Researcher: The target is a glycoside hydrolase family 95-like protein from Bacteroidota: MLLQSNGKDAVIRFLPALPSAEQWSKGKVTGMRARNGFTVDFEWDRGTLKKAQLKAGIDGICQLVLPLGMIILDENGKHLEIQYINNGVVKFNTFKGKLYQLVSRV

The starting binder is a nanobody: QVQLVESGGGLVQAGGSLRLSCAASRSSLSNYLIGWYRQAPGKQRELVADIYSSGSAPYADSVKGRFTIARDNAKNTAYLQMNSLKPEDTAVYYCNALERDDVNNELWGQGTQVTVSS

Folding the sequences together gives this model.
């Protein structure tokens, strides 16, 4: 399982059960569906999330686990103000048809 | 043009406390994401804590409950309060600021040494 969003509040979790074998240490997936209408592309390296893109299918709130040191950009390249809740979960507003990029800040 | 200057580092006994400061010259930090990084000899630089304009602040697991990041926008300064220091916290600590409107406009200080003796 490379993407999970079926828990309470539909929190998006990247790589919840990534196999530890070397052939899975790096990868890329596109077009994965998450609850609340998100379409998700992401890639990982050395077993950790490297970058992701979310497309919002509805207006609402996105909740996801954001690794420390990553930020979220809007379509204009500006970093979003986000609210850290607990255990690495953040929330932010999303708007139908808009794209959001998860990237390393450095 | 804009410079970050860290201060407050030094030598401290294990269990002690230090407060690091990061001051900006010439520009307001109010729209910046401000972070503290550290780098120990022979190790990669690691993010310790960030603080958003709203005050929302994530921490590395290794420092949660011991370190507190804060910002004072009126003084154009960010702080890292470090309590219950351990020898493993020994590193050069760097202040970093990332501009909201241009994520390629990133500012770094020159660093301040923190040494924790056992």
């Amino acid at each position: 399982m490379l993407l999970q969003s079926n828990g309470k509040d539909a929190v998006i979790r990247f790589l919840p059960a990534l196999p530890s074998a070397e052939q899975w240490s790096k990868g890329k997936v596109t077009g994965m569906r998450a609850r609340n209408g998100f379409t998700v592309d992401f890639e990982w390296d050395r077993g950790t999330l490297k970058k992701a893109q979310l497309k919002a299918g509805i207006d609402g709130i996105c909740q996801l686990v954001l690794p420390l040191g990553m930020i979220i950009l809007d379509e204009n390249g500006k970093h979003l103000e986000i609210q850290y809740i607990n255990n690495g979960v953040v929330k932010f507003n999303t708007f139908k048809g808009k794209l959001y990029q998860l990237v390393s800040r450095v | 043009q804009v410079q970050l200057v860290e201060s407050g580092g030094g030598l401290v006994q294990a269990g002690g406390s230090l407060r690091l400061s990061c001051a900006a010259s010439r520009s307001s930090l109010s729209n910046y994401l401000i972070g503290w990084y550290r780098q120990a000899p022979g190790k990669q630089r690691e993010l310790v804590a960030d603080i958003y304009s709203s005050g929302s602040a994530p921490y590395a697991d290794s420092v949660k409950g011991r370190f507190t990041i804060a910002r004072d926008n009126a003084k154009n300064t960010a702080y890292l309060q470090m309590n219950s220091l351990k020898p493993e916290d020994t590193a050069v600590y760097y202040c970093n600021a990332l501009e909201r409107d241009d994520v390629n406009n990133e500012l770094w200080g020159q660093g301040t040494q923190v040494t924790v003796s056992s």

Where does it sit?

Modeller: Numbering sequentially along each chain, it covers target residues from Leu68 to Tyr84, plus Arg105 and Val106. All structures and outcomes here are predictions, with no experiments behind them. Each variant mutates the template, meaning the best binder so far.

Researcher: Binder Arg100 packs against and hydrogen-bonds to target His79. Does Arg100 to Ser improve binding?

Modeller: No, predicted binding is neither better nor worse. Serine keeps the packing and its own backbone's hydrogen bonds, suggesting that the long side chain is dispensable.

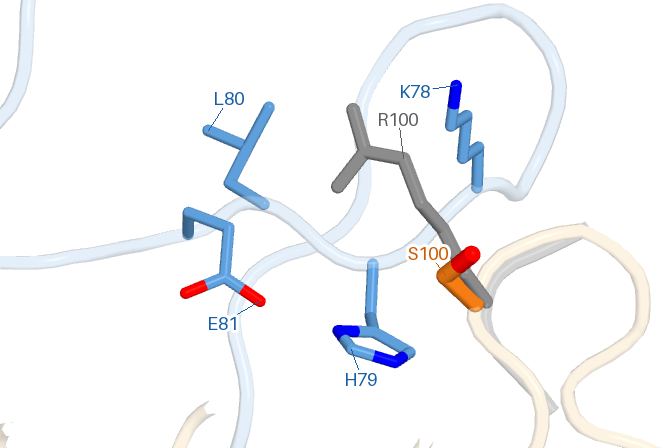
Arg100 to Ser, old side chain gray and new orange, with target Lys78 through Glu81 in blue. Only one of the repeated predictions is pictured each time, with dashes for its possible hydrogen bonds; some don't hold up in repeat predictions, and the text doesn't count them.

Researcher: Leu33, in CDR1, rests against target Arg105. Should I expect Leu33 to Gly to change binding?

Modeller: Yes, much for the worse, with no reliable binding pose predicted. Glycine probably leaves a gap beside the arginine and loosens the loop.

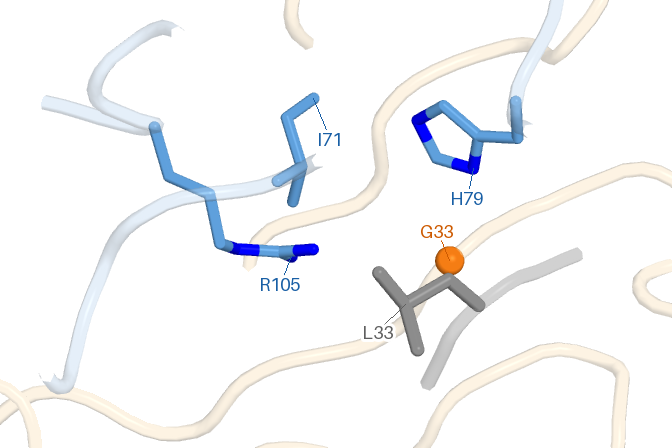
Leu33 to Gly, with target Ile71, His79 and Arg105.

Researcher: Would Ser54 to Asn, Leu98 to Glu and Arg100 to His destabilise the complex? Ser54 grazes target Glu81 and Ile82; the others hold target His79, with Leu98 also against Arg105.

Modeller: Yes, it is likely destabilised. Asn54 bonds to the target's Ile82 backbone and Glu98 forms a salt bridge with Arg105, but contacts with target Glu81 and the Lys78 salt bridge disappear, perhaps outweighing those gains.

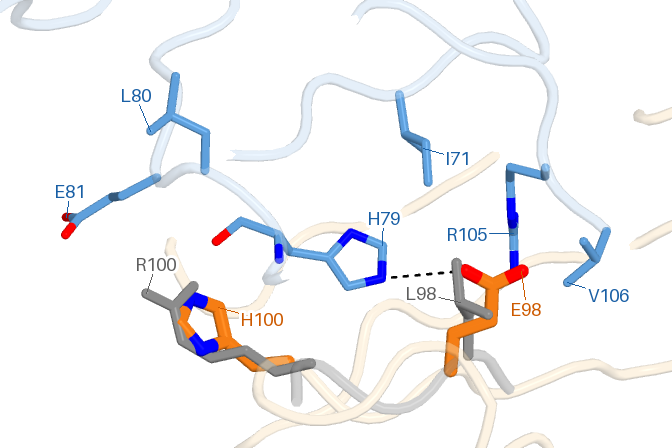
Arg100 to His and Leu98 to Glu, with target His79, Glu81 and Arg105.

Researcher: Assess whether Tyr52 to Asn, Arg100 to Tyr and Asp101 to Ile damage binding. Tyr52 covers target Glu81, Ile82 and Tyr84, Arg100 holds His79, and Asp101 pairs with Lys78.

Modeller: They do; predicted binding suffers badly, and no convincing pose emerges. Losing the aromatic ring at 52 or the charge pair could be responsible.

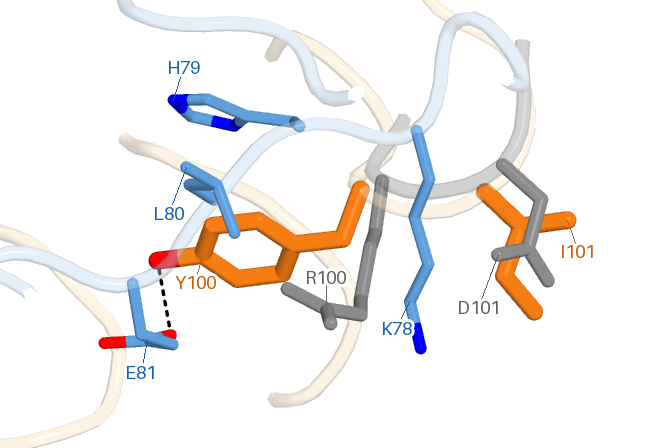
Arg100 to Tyr and Asp101 to Ile, with target Lys78 and His79.

Researcher: Before I order Pro58 to Ala, Arg100 to Glu and Glu106 to Val, do they hurt? Pro58 lies against target Leu68 and Tyr84, Arg100 holds His79, and Glu106 skims target Arg105 and Val106.

Modeller: Yes, modelled binding suffers. Ala58 only brushes Leu68, Glu100 loses the backbone pairing with His79, and binder Val106 makes no lasting contact. Either of the first two losses could matter.

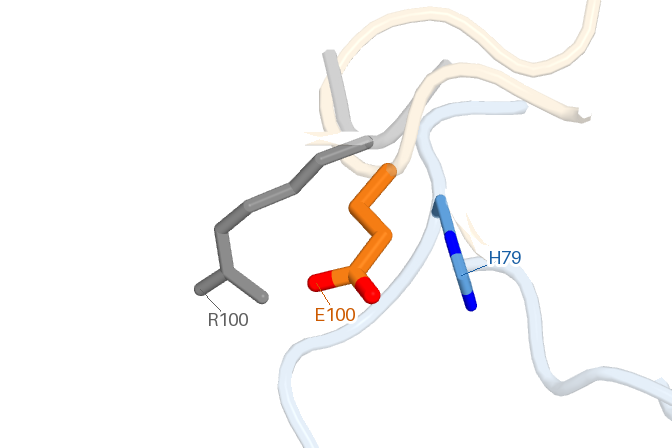
Arg100 to Glu beside target His79, with the old binder laid onto the new pose.

Researcher: Do Leu33 to Lys, Tyr52 to Phe and Leu98 to Phe gain affinity? Both leucines touch target Arg105, and Tyr52 covers Glu81, Ile82 and Tyr84.

Modeller: No, predicted affinity falls sharply, leaving no dependable pose. Lysine may repel Arg105, though its effect isn't isolated.

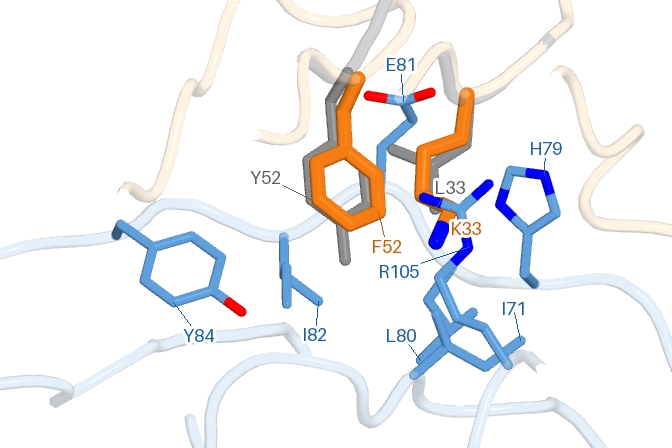
Tyr52 to Phe and Leu33 to Lys, laid onto the earlier pose, with target Glu81, Tyr84 and Arg105.

Researcher: Are Asn96 to Gly, Leu98 to Phe and Asp101 to Leu an improvement? Asn96 bonds to target Arg105, Leu98 touches it and His79, and Asp101 pairs with Lys78.

Modeller: No, a large predicted regression, without a trustworthy pose. Phenylalanine may crowd the interface, and leucine cannot replace a salt bridge.

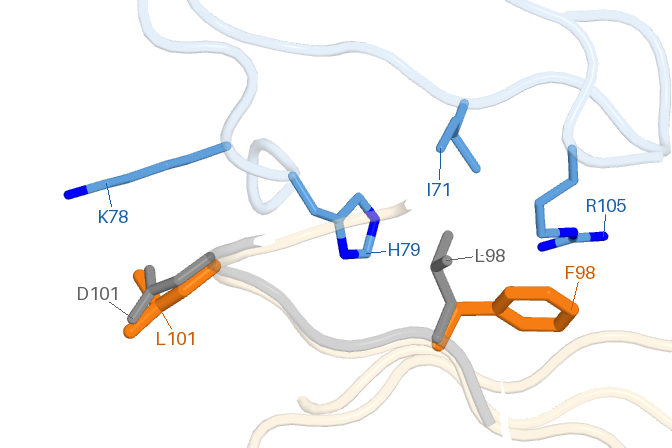
Leu98 to Phe and Asp101 to Leu, with target Lys78, His79 and Arg105.

Researcher: Binder Glu106 only skims target Arg105 and Val106. Does Glu106 to Val alone leave binding intact, or change it?

Modeller: It changes predicted binding for the better, and this becomes the template. Valine merely grazes Arg105, so the contacts don't explain the gain.

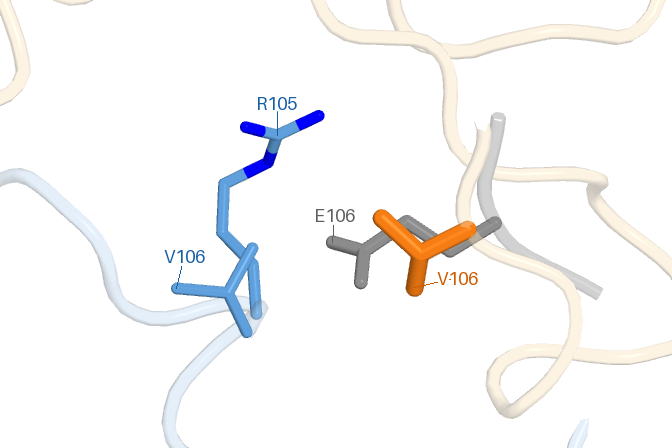
Glu106 to Val, with target Arg105 and Val106.

Researcher: Would Pro58 to Ala, Glu99 to Asp and Arg100 to Glu destabilise the complex? Pro58 meets target Leu68 and Tyr84; Glu99 brushes His79, which Arg100 holds.

Modeller: Yes, likely severely. Ala58 retains Tyr84, but Asp99 loses touch and Glu100 makes no hydrogen bonds to His79. Contacts with target Glu81 also go. Both variants containing Glu100 lose the backbone pairing, which makes it a suspect.

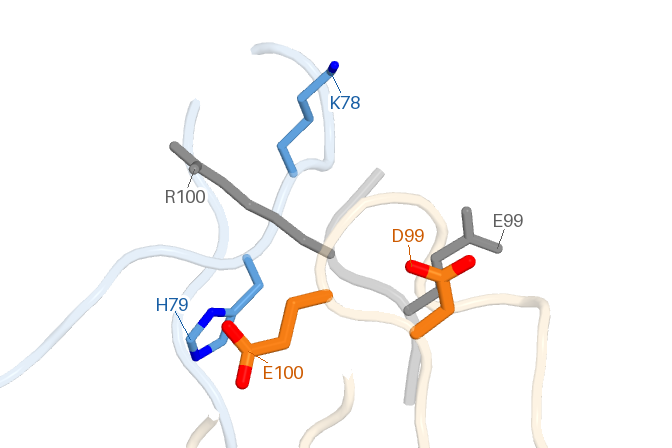
Arg100 to Glu and Glu99 to Asp, with target Lys78 and His79.

Researcher: Assess whether Ala57 to Arg, Pro58 to Ala and Tyr59 to Ser damage binding. Ala57 has no stable contact, Pro58 meets target Leu68 and Tyr84, and Tyr59 grazes Leu68.

Modeller: They don't; predicted binding improves, and all three join the template. Arg57 brushes Tyr84, Ala58 rests against it, and Ser59 grazes Leu68. Binder Asp50 now packs against and hydrogen-bonds to Tyr84, a plausible source of the gain.

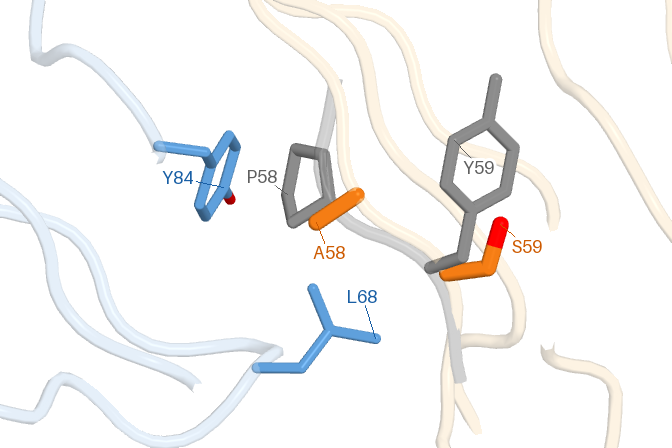
Pro58 to Ala and Tyr59 to Ser, with target Leu68 and Tyr84.

Researcher: Before I order Ile34 to Thr, Ser59 to Phe and Val106 to Thr, do they hurt? Ser59 lightly contacts target Leu68, and the others skim Arg105.

Modeller: Yes, computed binding suffers greatly. Thr34 and Phe59 remain marginal, and Thr106 loses contact. Binder Asp50 releases Tyr84, suggesting indirect damage.

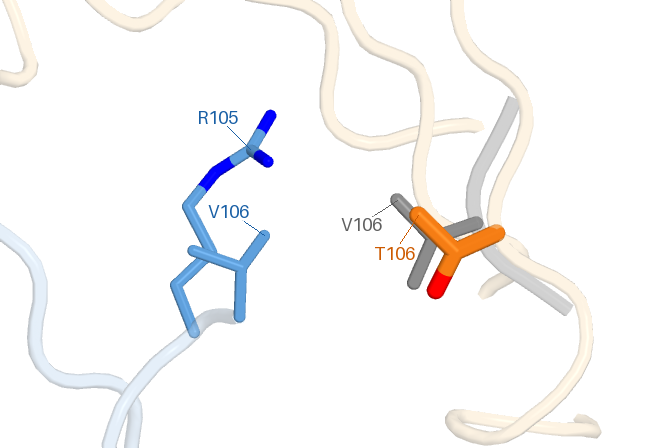
Binder Val106 to Thr, with target Arg105 and Val106.

Researcher: Ile34 hardly reaches target Arg105. Is Ile34 to Val a gain-of-affinity mutation?

Modeller: No, predicted affinity is about unchanged, so the template stays. Valine keeps that faint contact, probably being similar enough in shape and hydrophobicity.

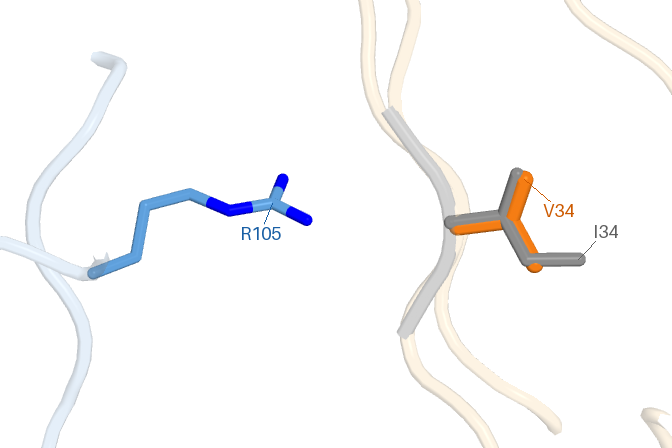
Ile34 to Val, with target Arg105.

Researcher: Do Leu33 to Arg, Ser53 to Ile and Ser59 to Thr improve binding? Leu33 holds target Arg105, Ser53 bonds to Glu81, and Ser59 grazes Leu68.

Modeller: No, a large predicted regression, with a shifted pose. Arg33 bonds to the target's Met70 backbone but puts positive charge beside Arg105. Ile53 loses Glu81, while Thr59 stays peripheral. Repulsion and lost hydrogen bonds may both contribute.

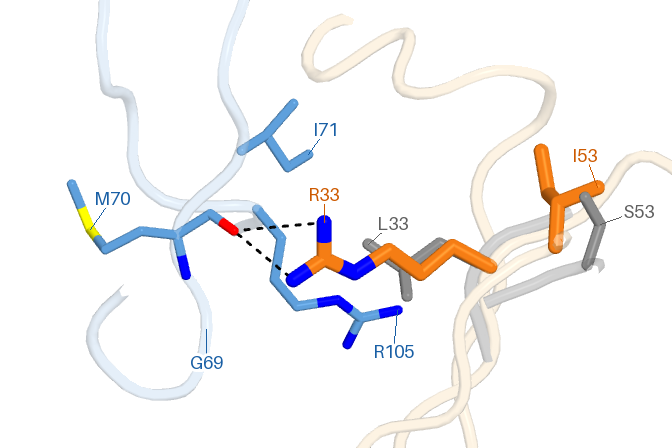
Leu33 to Arg and Ser53 to Ile near target Met70 and Arg105, with the old binder laid onto the new pose.

Researcher: Should Leu33 to Ile, at that same Arg105 contact, leave binding intact?

Modeller: Yes, expect it intact; the template keeps leucine. Isoleucine retains the backbone bond to Arg105 and packs against target His79, although binder Asp50 loses its salt bridge. A hydrophobic side chain of this size seems sufficient.

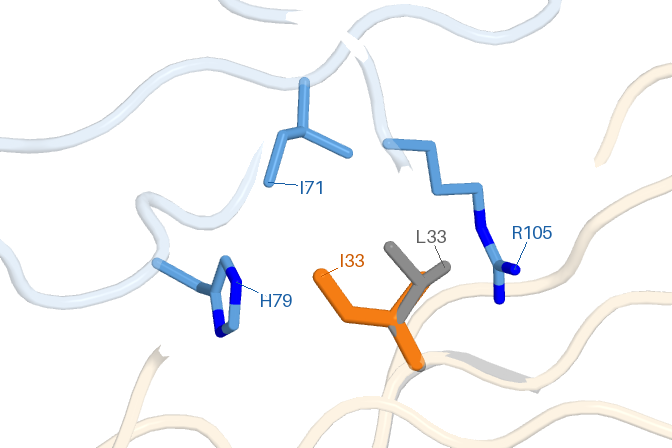
Leu33 to Ile, with target Ile71, His79 and Arg105.

Researcher: Tyr52 covers target Glu81, Ile82 and Tyr84. Would Tyr52 to Asn alone destabilise the complex?

Modeller: Yes, the predicted loss is large. Asparagine hydrogen-bonds to Glu81 and the Ile82 backbone, but neither it nor binder Asp50 packs against Tyr84. Polar bonds apparently cannot replace the ring's broad surface.

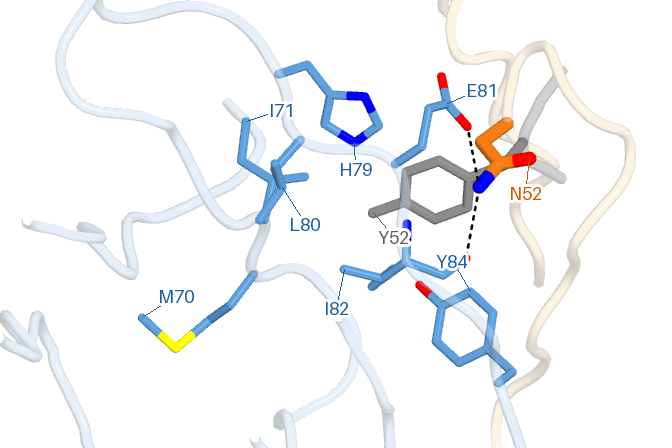
Tyr52 to Asn, with target Glu81, Ile82 and Tyr84.

Researcher: Assess whether Tyr52 to Phe, Glu99 to Ser and Val106 to Asn damage binding. Tyr52 covers that same patch, while the others brush target His79 and Arg105 respectively.

Modeller: They don't; modelled binding is stable, and the template stays. Asn106 bonds to the Arg105 backbone. Phe52 preserves the packing, suggesting that the ring matters more than the hydroxyl.

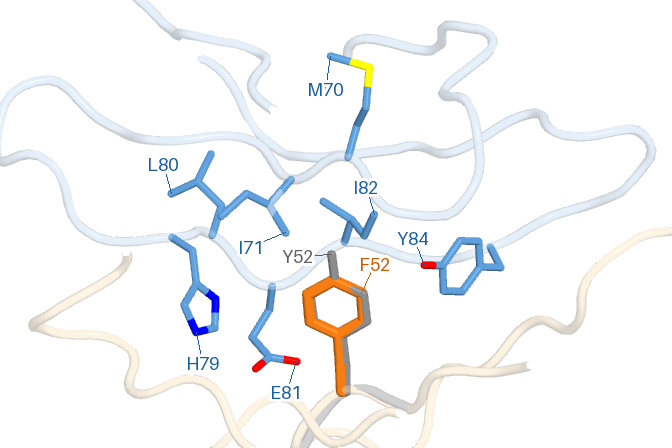
Tyr52 to Phe, with target Glu81, Ile82 and Tyr84.

Researcher: Before I order Asn96 to Gly, Asp102 to Asn and Val103 to Ser, do they hurt? Asn96 bonds to target Arg105, Asp102 has no settled partner, and Val103 touches Leu73 and His79.

Modeller: No, they are predicted to help, and all enter the template. Gly96 and Asn102 make no lasting contact, but Ser103 hydrogen-bonds to His79's backbone and side chain. Binder Leu33 and Tyr52 also close against His79, perhaps outweighing contacts lost by Leu98 and Arg100.

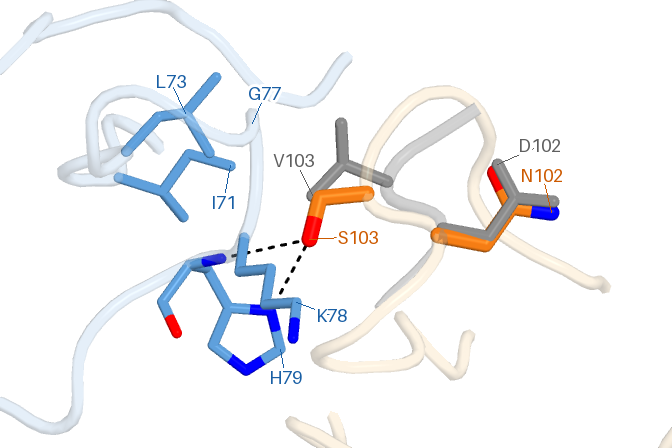
Val103 to Ser and Asp102 to Asn, with target Leu73 and His79.

Researcher: Do Leu33 to Asn, Ser59 to Ala and Ser103 to His gain affinity? Leu33 touches target His79 and Arg105, Ser59 grazes Leu68, and Ser103 bonds to His79.

Modeller: No, predicted affinity drops steeply, with no credible pose. Polarity at 33 or bulk at 103 could disrupt the fit around His79.

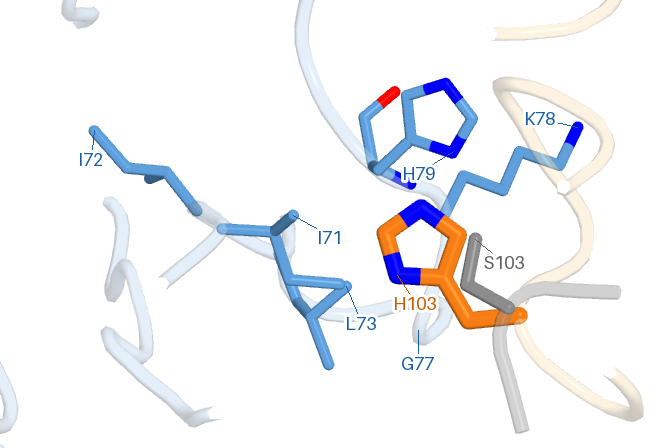
Ser103 to His, laid onto the earlier pose, with target Leu73 and His79.

Researcher: Which design is best overall?

Modeller: The current template, predicted to bind far better than the start. It carries Ala57 to Arg, Pro58 to Ala, Tyr59 to Ser, Asn96 to Gly, Asp102 to Asn, Val103 to Ser and Glu106 to Val: QVQLVESGGGLVQAGGSLRLSCAASRSSLSNYLIGWYRQAPGKQRELVADIYSSGSRASADSVKGRFTIARDNAKNTAYLQMNSLKPEDTAVYYCGALERDNSNNVLWGQGTQVTVSS

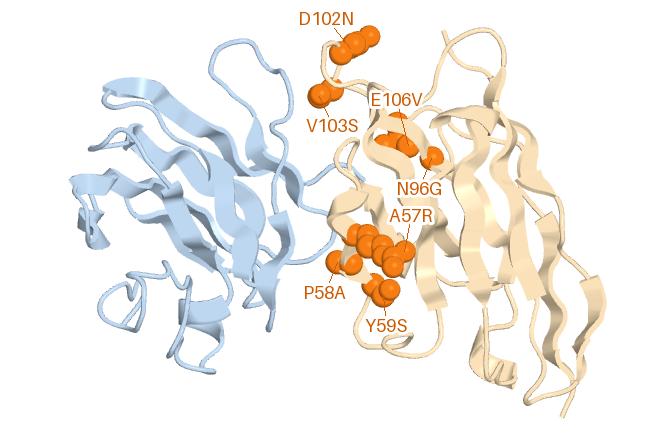
The final complex, target pale blue and binder pale orange, with side chains that differ from the start as orange spheres.

Researcher: What does this target want from a binder?

Modeller: The predictions most clearly favor leucine or isoleucine at binder position 33, beside target His79 and Arg105, and an aromatic ring at 52, over Glu81, Ile82 and Tyr84. They also prefer valine to glutamate at binder position 106.

With less certainty, since mutations come grouped, they favor binder Asp50 engaging target Tyr84, Ser53 bonding to Glu81, Asp101 pairing with Lys78, and both Ser103 and the backbone at 100 holding His79.

They argue against glycine at 33 and asparagine at 52. Positive or polar residues at 33, phenylalanine at 98 and glutamate at 100 also look worth avoiding, though each appears only alongside other mutations.